# Side-chain changes in a nanobody against an archaeal ThiS family protein

A surface that sets carboxylates beside nonpolar side chains and bare backbone poses a chemical problem: a binder must cover the nonpolar atoms without leaving the polar ones stripped of water and short of partners. The target here, a ThiS family protein from unclassified Candidatus Bathyarchaeota, presented such a site, formed from helices and loops. No binding was measured for this account; every structure and outcome is a prediction.

Target sequence: MTAYVKVLLHAAFREIAGEREILEEVGSGSTLKDILGRLGKRYGKDFNEIIDSETGEISSEVLVMVNGKSVRRTDIELRDKDTLMITVPVGGG

Starting nanobody: EVQLVESGGGLVQAGGSLRLSCVASGISAFGILAAWYRQPPGNERDWVATIFSSATLYADSVKGRFTVSRDNAKNTLYLQMNSLEPEDTATYYCWDFKNRIWGQGTLVTVSS

The two are predicted to dock like this:
């Protein structure tokens, strides 16, 4: 059985994706970077801005939480039943 | 030092249009996230619109009538306001999240 991560999309990301919640399959060693890359390919280039291309970390203008904890690093391994939340800290909730 | 200067406000009849501009001084202003807010007379500042990269989000009260956009070459954020209503009367502010600064505001008055 493959593992799944629940992804909660808010604000601009909810509008882009047209979904507030999605389920993403993860395998052994899948990282936050891998999932964010997949979302960028699925939903378009605005999702690629979540990762700051200069630093490789989550952009200071985006809020990403893994299991309720804010994260900056993208090499975090994601496991079965993890919850990922993505939003911006300005407007629209 | 980064400063934001809004312009384009004024008096307009209901049904009219205005385009607001917010010009940033400073090389680091308007990263990928910026917003417009407004403060109606005697009321609190309310969120109007957000731009993140090319994606836009609007308050329900302005959706379909207002458009936020950005010109990176001019370091300028815009708010195109169409089909204006008296309820849109407010001082409009731009917000630059990267630098945590507000502009000074520009007054929009919509007469019936």
């Amino acid at each position: 059985m493959t593992a799944y991560v629940k992804v909660l999309l808010h604000a601009a990301f909810r509008e882009i994706a047209g979904e507030r919640e999605i389920l993403e399959e993860v395998g052994s060693g899948s990282t936050l970077k891998d999932i964010l890359g997949r979302l960028g390919k699925r939903y378009g280039k605005d999702f690629n801005e979540i990762i700051d291309s200069e630093t490789g970390e989550i952009s200071s203008e985006v809020l990403v939480m893994v299991n309720g904890k804010s994260v900056r690093r993208t090499d975090i391994e994601l496991r079965d039943k993890d919850t990922l939340m993505i939003t911006v800290p300005v407007g629209g909730g | 030092e980064v400063q934001l200067v809004e312009s384009g406000g004024g008096l307009v009849q209901a049904g009219g249009s205005l385009r607001l501009s917010c010009v940033a001084s400073g090389i680091s202003a308007f990263g990928i996230l910026a917003a417009w807010y407004r403060q109606p007379p005697g009321n609190e500042r309310d969120w109007v619109a957000t731009i993140f990269s090319s994606a836009t989000l609007y308050a329900d009260s302005v959706k379909g009538r207002f458009t936020v956009s950005r010109d990176n070459a001019k370091n300028t954020l815009y708010l195109q306001m169409n089909s204006l209503e008296p309820e849109d009367t407010a001082t409009y502010y731009c917000w630059d999240f990267k630098n945590r600064i507000w502009g000074q505001g520009t007054l929009v008055t919509v007469s019936s």

Residues are numbered sequentially along each chain, not by an antibody scheme. All changes were in the nanobody, and the residues it is described as touching belong to the target. Each variant was built on and compared with the reference, the best design up to that point.

## The nonpolar centre

The first variant carried Leu33→Gln in CDR1. The leucine lay against the target's Glu61, Val88 and Pro89, and its backbone hydrogen-bonded to Glu61. Predicted binding was essentially unchanged, and the starting design remained the reference. Glutamine kept that bond and added another to the Glu61 backbone, but gave up the leucine's packing. The pose shifted: among other adjustments, the binder's Trp95 bonded to the Pro89 backbone, while its Phe52 left Val62 and Val88. Polar gains seem to have balanced nonpolar losses.

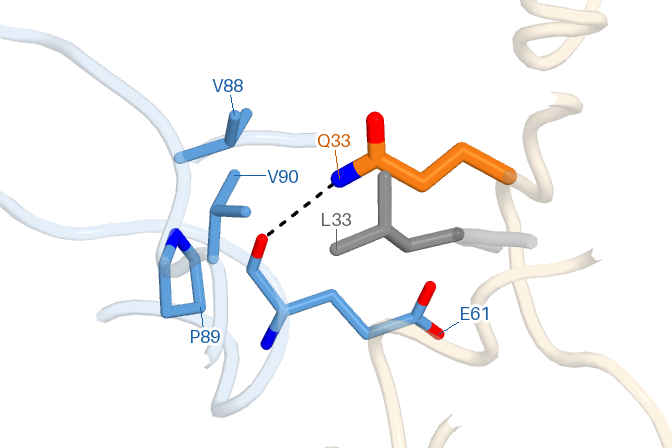
Leu33→Gln near Glu61, Val88, Pro89 and Val90, with the old side chain in gray, the new one in orange and target residues in blue. Dashes in these pictures mark polar contacts in a single prediction; a bond that most other predictions lack is treated as absent in the text.

Leu57→Ser in CDR2 was paired with Phe97→Lys in CDR3. The leucine had rested on Ala11 and Glu15, the phenylalanine on Glu61 and Pro89. This variant was expected to be a much weaker binder. Ser57 only grazed the helix, while Lys97 still reached Glu61 and Pro89 but formed no salt bridge. Lost nonpolar cover was a plausible cause, though either change could have been responsible.

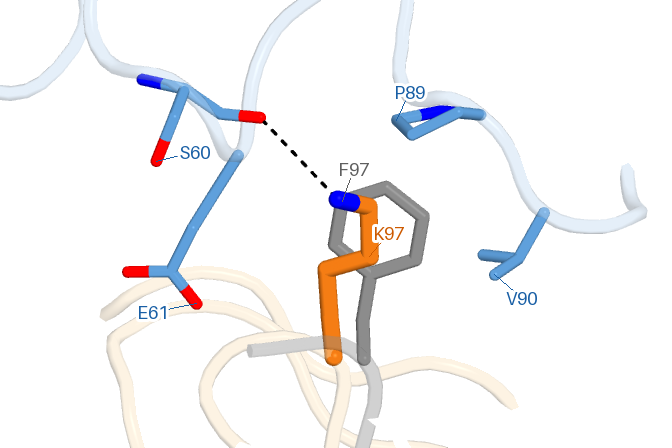
Phe97→Lys near Ser60, Glu61, Pro89 and Val90.

Thr50→Lys, Phe52→Gly and Ala55→Pro were made together in CDR2. Thr50 had brushed Val90, Ala55 had touched Ile16, and Phe52 had sat among Phe13, Glu49, Val62 and Val88. By the model, the result was far less likely to bind, and no reliable pose emerged. Removing the ring probably left a nonpolar hollow unfilled, but a long charged side chain or a backbone-restricting proline could also have disrupted the fit.

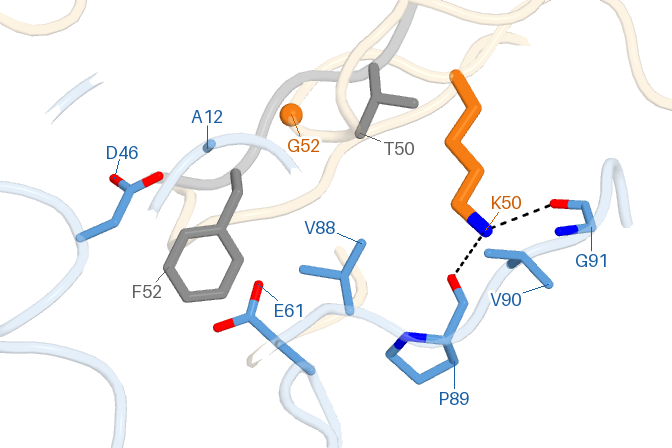
Phe52→Gly and Thr50→Lys, with target residues including Ala12, Val88, Val90 and Gly91.

## The acidic rim and its neighbours

Another variant combined Ile32→Lys with Ser53→Gly. Ile32 had contacted Glu49 and Glu61, bonding to the latter through its backbone, and Ser53 had hydrogen-bonded to Asp46. The pair was predicted to bind more tightly and became the reference. Lys32 retained the Glu49 contact and the backbone bond, whereas Gly53 scarcely met Asp46. The binder's Ala55 gained contact with Ala12, and its Phe52 moved off Glu49. A positive charge may have suited this acidic rim even without a salt bridge, or glycine may have let CDR2 settle; the two effects were not separated.

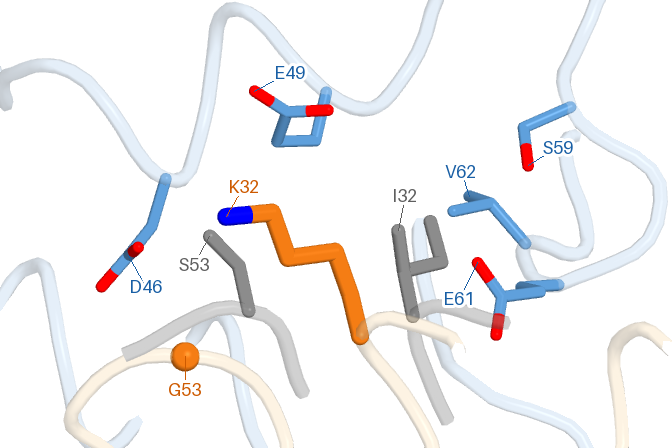
Ile32→Lys and Ser53→Gly near Asp46, Glu49, Glu61 and Val62.

Leu33→Ile, Leu57→Val and Lys98→Arg each preserved the character of a side chain. Leu33 lay on Glu61, Val88 and Pro89, Leu57 on Ala11, and Lys98 was just within reach of Glu61. The model rated this combination much less likely to bind and could not place it with confidence. Isoleucine and valine branch closer to the backbone than leucine does, so shape may have mattered, although no single change could be blamed.

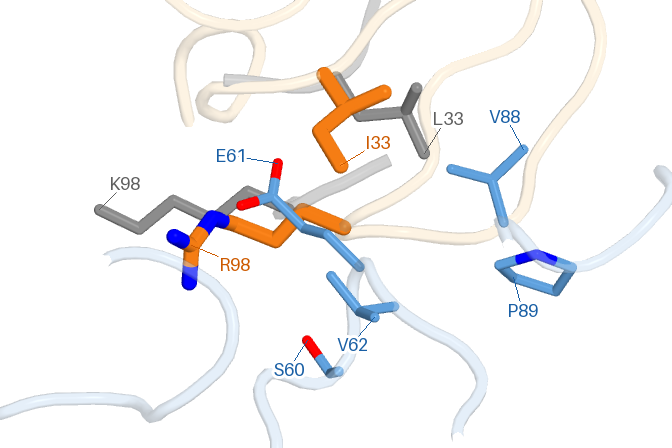
Leu33→Ile and Lys98→Arg near Ser60, Glu61, Val88 and Pro89.

Leu33→Tyr was tried with Phe52→Lys. The leucine covered Glu61, Val88 and Pro89, and the phenylalanine now met Ala12, Phe13, Val62 and Val88. Much weaker binding was predicted, with no dependable pose. Lysine would have brought a charge among nonpolar groups, and tyrosine may have been too bulky for the leucine's space.

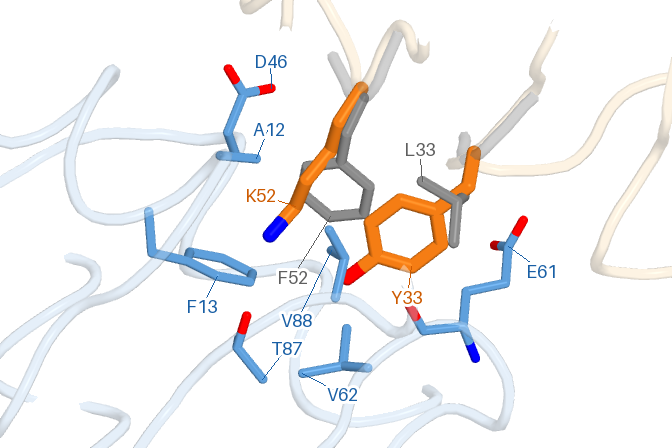
Phe52→Lys and Leu33→Tyr, laid onto the earlier design's pose, near Phe13, Glu61, Val62 and Val88.

## Around the Ser60 and Val90 loops

Thr50→His enlarged a residue that made only glancing contact with Val90. The variant was expected to be a weaker binder. Histidine did reach Ala11, Val88 and Val90, and it hydrogen-bonded to the Gly91 backbone, but the binder's Phe52 lost Ala12 and returned to Glu49. The new contacts may have come at the cost of displacing that neighbour or burying a polar ring.

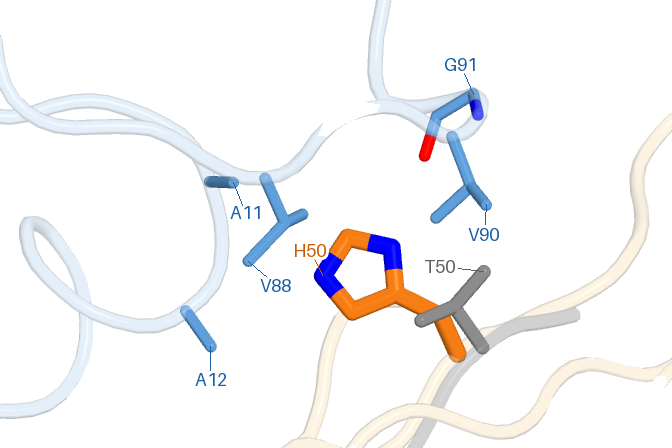
Thr50→His near Ala11, Val88, Val90 and Gly91.

In CDR3, Arg100→Trp replaced a side chain that merely skirted Ser60. The model judged this variant less likely to bind. Tryptophan found no lasting contact with the target, so the contacts offered little explanation. Losing a positive charge near an acidic surface was one possibility.

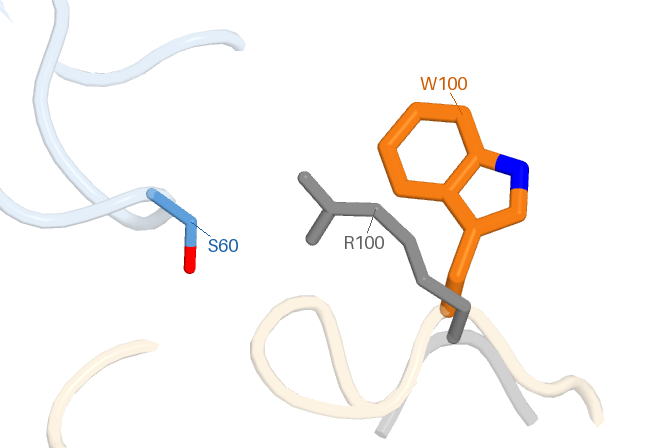
Arg100→Trp near Ser60.

Phe52→Val, Gly53→Asn and Leu57→Ser then altered CDR2. Phe52 had been seated against Ala12, Phe13, Val62 and Val88, Gly53 had grazed Asp46, and Leu57 had touched Ala11. The variant was predicted to bind far more weakly, and its position on the target was uncertain. Shortening both hydrophobic side chains probably removed too much packing, though the asparagine may have contributed.

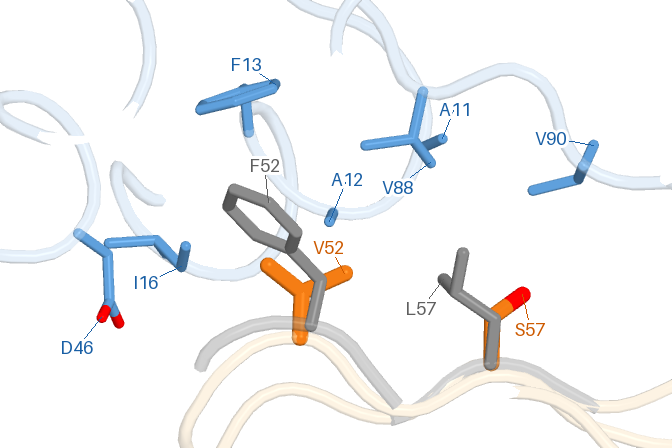
Phe52→Val and Leu57→Ser, laid onto the earlier design's pose, near Ala11, Phe13, Val88 and Val90.

Leu33→Ser, made alone, shortened the residue spanning Glu61, Val88 and Pro89. Binding became far less likely by the model, which gave no trustworthy pose. Since glutamine had been tolerated in the starting design, polarity was probably not the whole problem. Serine seemed too short either to pack as leucine did or to bond as glutamine had.

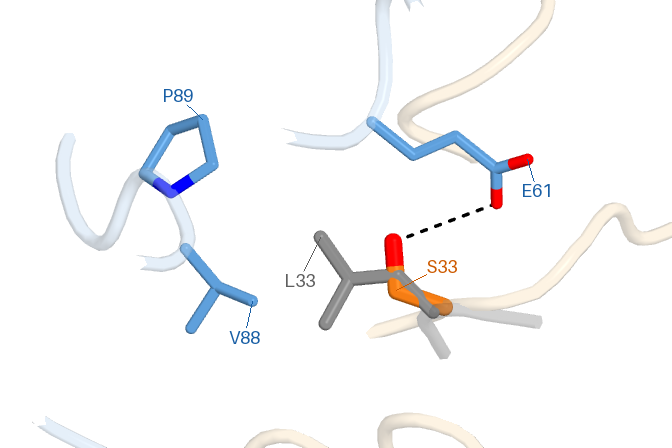
Leu33→Ser near Glu61, Val88 and Pro89.

Phe97→His exchanged the ring lying on Glu61 and Pro89 for a smaller, polar one. A stronger binder was expected, and this variant became the reference. Histidine stayed on Pro89 and added a hydrogen bond to the Ser60 backbone. It apparently kept the benefit of a flat ring against proline while satisfying a polar group, which phenylalanine could not do.

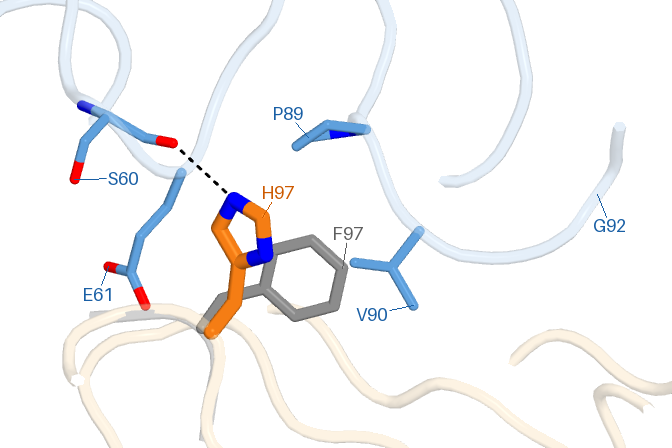
Phe97→His near Ser60, Glu61, Pro89 and Val90.

Leu33→Trp placed the largest side chain where leucine now touched Glu61, Val88, Pro89 and Val90. Predicted binding weakened sharply, and no convincing complex formed. The indole probably did not fit. Together with the serine result, this suggested a space suited to a medium-sized residue.

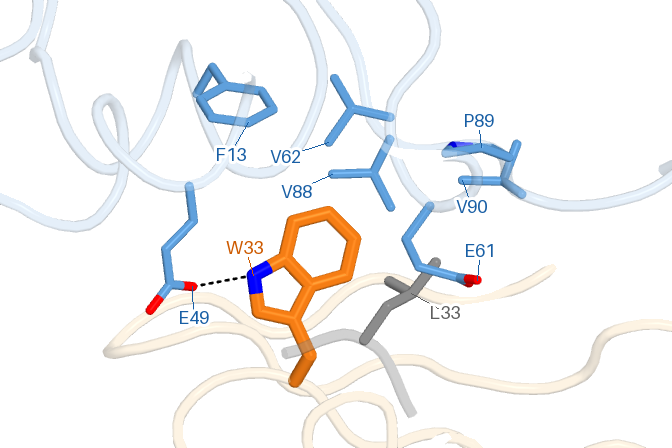
Leu33→Trp, with target residues including Glu61, Val62, Val88 and Pro89.

Leu33→Val was combined with Leu57→Tyr and His97→Arg. Leu33 lay between Glu61 and the Val88–Val90 stretch, Leu57 rested on Ala11, Ala12 and Glu15, and His97 engaged Pro89 and the Ser60 backbone. This was expected to be a far weaker binder, and its pose was unresolved. Valine may have lacked the reach needed at position 33, but the added bulk at 57 and the missing ring at 97 were also candidates.

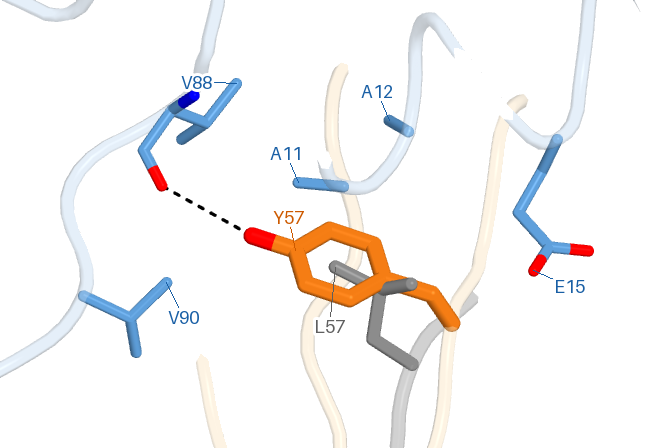
Leu57→Tyr near Ala11, Ala12, Glu15 and Val90.

## The CDR1 and CDR2 edges

Lys32→Pro changed a residue whose side chain lay on Glu49 and whose backbone bonded to Glu61. The variant was predicted to bind more weakly. Proline touched both glutamates, but the backbone bond disappeared, and the binder's Leu57 slipped off Glu15. Proline has no amide hydrogen to donate, which probably explained the lost bond; the positive charge was also gone.

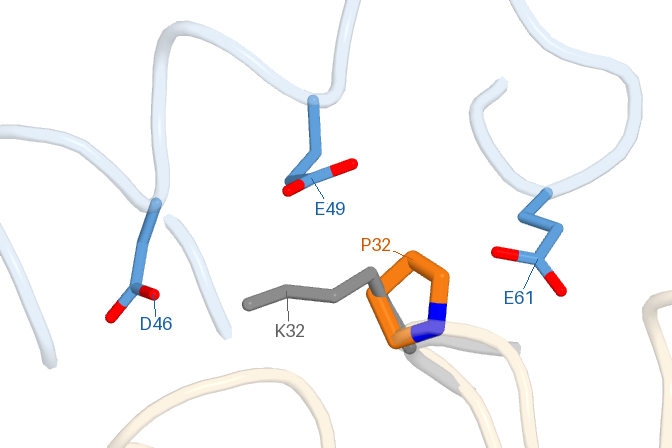
Lys32→Pro near Asp46, Glu49 and Glu61.

Thr50→Ser removed a methyl group from a residue in faint contact with Val90 and Gly91. The variant was about as likely to bind, by the model, and the reference was retained. Serine still brushed Val90, and the binder's Leu57 lost Glu15. The methyl group appeared to contribute little, and a small residue seemed sufficient here.

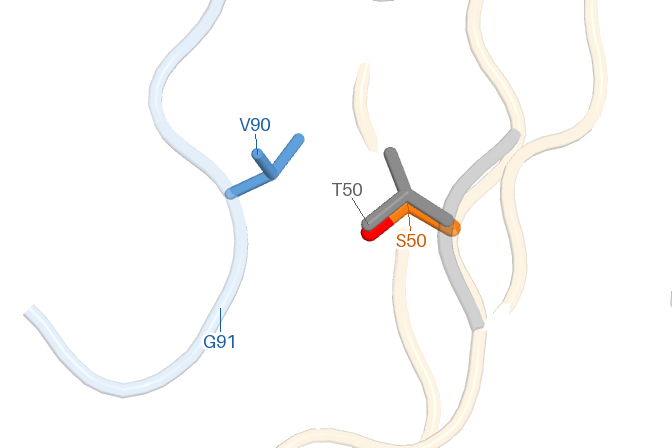
Thr50→Ser near Val90 and Gly91.

Gly31→Arg and Gly53→Asn added side chains where the glycines had only just reached Glu61 and Asp46, respectively. The model expected a much weaker binder. Arg31 made no persistent contact, while Asn53 hydrogen-bonded to Asp46 and Glu49. However, the binder's Lys32, though now lying against Glu61, lost its backbone bond to that residue, and its Ser54 lost the backbone bond to Asp46. One or both changes probably disturbed the loops, and the new side-chain bonds did not compensate.

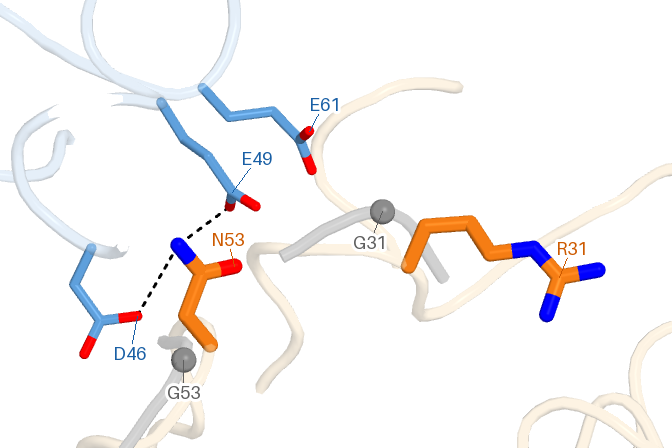
Gly53→Asn and Gly31→Arg near Asp46, Glu49 and Glu61.

Ser28→Pro, Lys32→Tyr and Lys98→Arg were introduced together. Ser28 had no regular target contact, Lys32 met Glu49 and bonded to Glu61 through its backbone, and Lys98 lay at the fringe of Glu61. Tighter binding was predicted, making this the new reference. Tyr32 lay across Asp46 and Glu49, hydrogen-bonded to Asp46 and preserved the backbone bond. Arg98 settled against Glu61 in a salt bridge, Pro28 stayed clear of the target, and the binder's Leu57 lost Glu15. Fuller pairing of the carboxylates was the likely benefit, but no change was tested alone. Arg98 had also appeared with Ile33 and Val57, which made those two the likelier causes of that earlier loss.

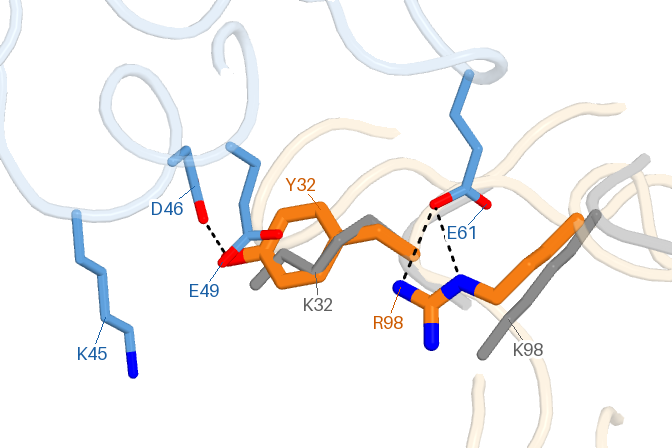
Lys32→Tyr and Lys98→Arg near Lys45, Asp46, Glu49 and Glu61.

Gly31→Asp, Leu33→His and Ser54→Gln were made on that reference. Gly31 bordered Glu61, Leu33 covered Glu61, Val88 and Pro89, and Ser54 bonded to Asp46 through both backbone and side chain. The variant was predicted to bind much more weakly and had no well-defined pose. Aspartate may have repelled Glu61, histidine may have fitted poorly, and glutamine may have been too long to reproduce the serine's bonding.

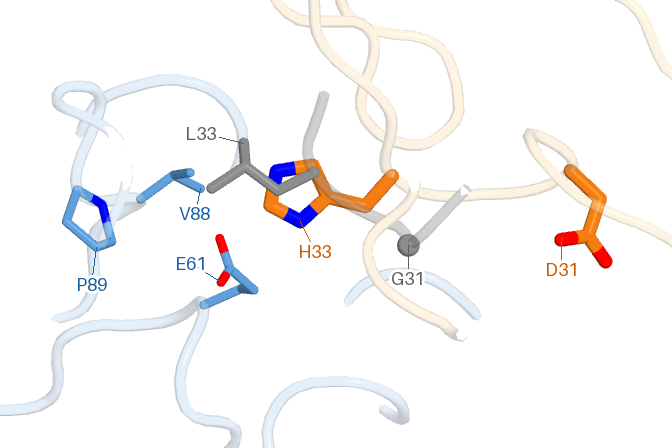
Leu33→His and Gly31→Asp near Glu61, Val88 and Pro89.

## The interface as a whole

The best design carried Ser28→Pro, Ile32→Tyr, Ser53→Gly, Phe97→His and Lys98→Arg. It was expected to be a far stronger binder than the starting nanobody, and its interface was modelled with confidence.

Final sequence: EVQLVESGGGLVQAGGSLRLSCVASGIPAFGYLAAWYRQPPGNERDWVATIFGSATLYADSVKGRFTVSRDNAKNTLYLQMNSLEPEDTATYYCWDHRNRIWGQGTLVTVSS

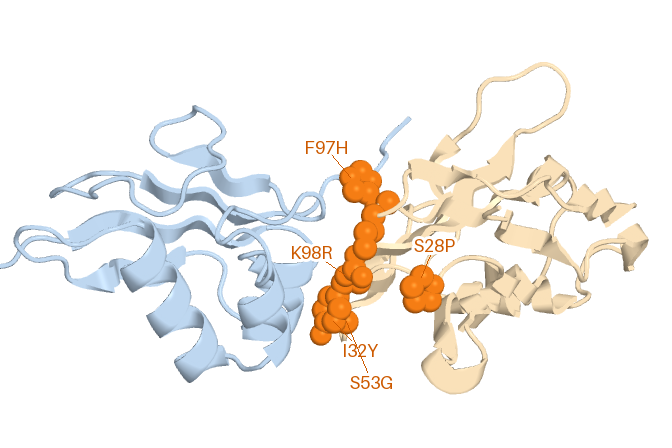
The whole final complex, with the target in pale blue, the binder in pale orange and side chains that differ from the start as orange spheres.

The predictions favored a closely fitted nonpolar centre. The binder's Leu33 covered Val88 and Pro89, its Phe52 met Ala12, Phe13, Val62 and Val88, and its Ala55 and Leu57 lined the neighbouring helix. Position 33 appeared to need a medium-sized side chain, with glutamine the only tolerated substitute tried. Every variant that replaced Phe52 or Leu57 fared much worse, though always with other changes present. The framework residues Tyr37 and Trp47, never varied, met the target's Val90–Gly92 stretch.

Around that centre, the predictions favored well-placed partners for the target's polar groups: Tyr32 and Ser54 for Asp46, Arg98 for Glu61, and His97 for the Ser60 backbone beside Pro89. The binder's Asp96 remained close to Glu61, a possible repulsion left untested. The modelled results supported keeping glycine at binder positions 31 and 53, a small residue at 50 and arginine at 100. They argued against a tiny or bulky side chain at 33, proline at 32, and any added contact that cost the backbone hydrogen bonds from positions 32 and 54 to the target's Glu61 and Asp46.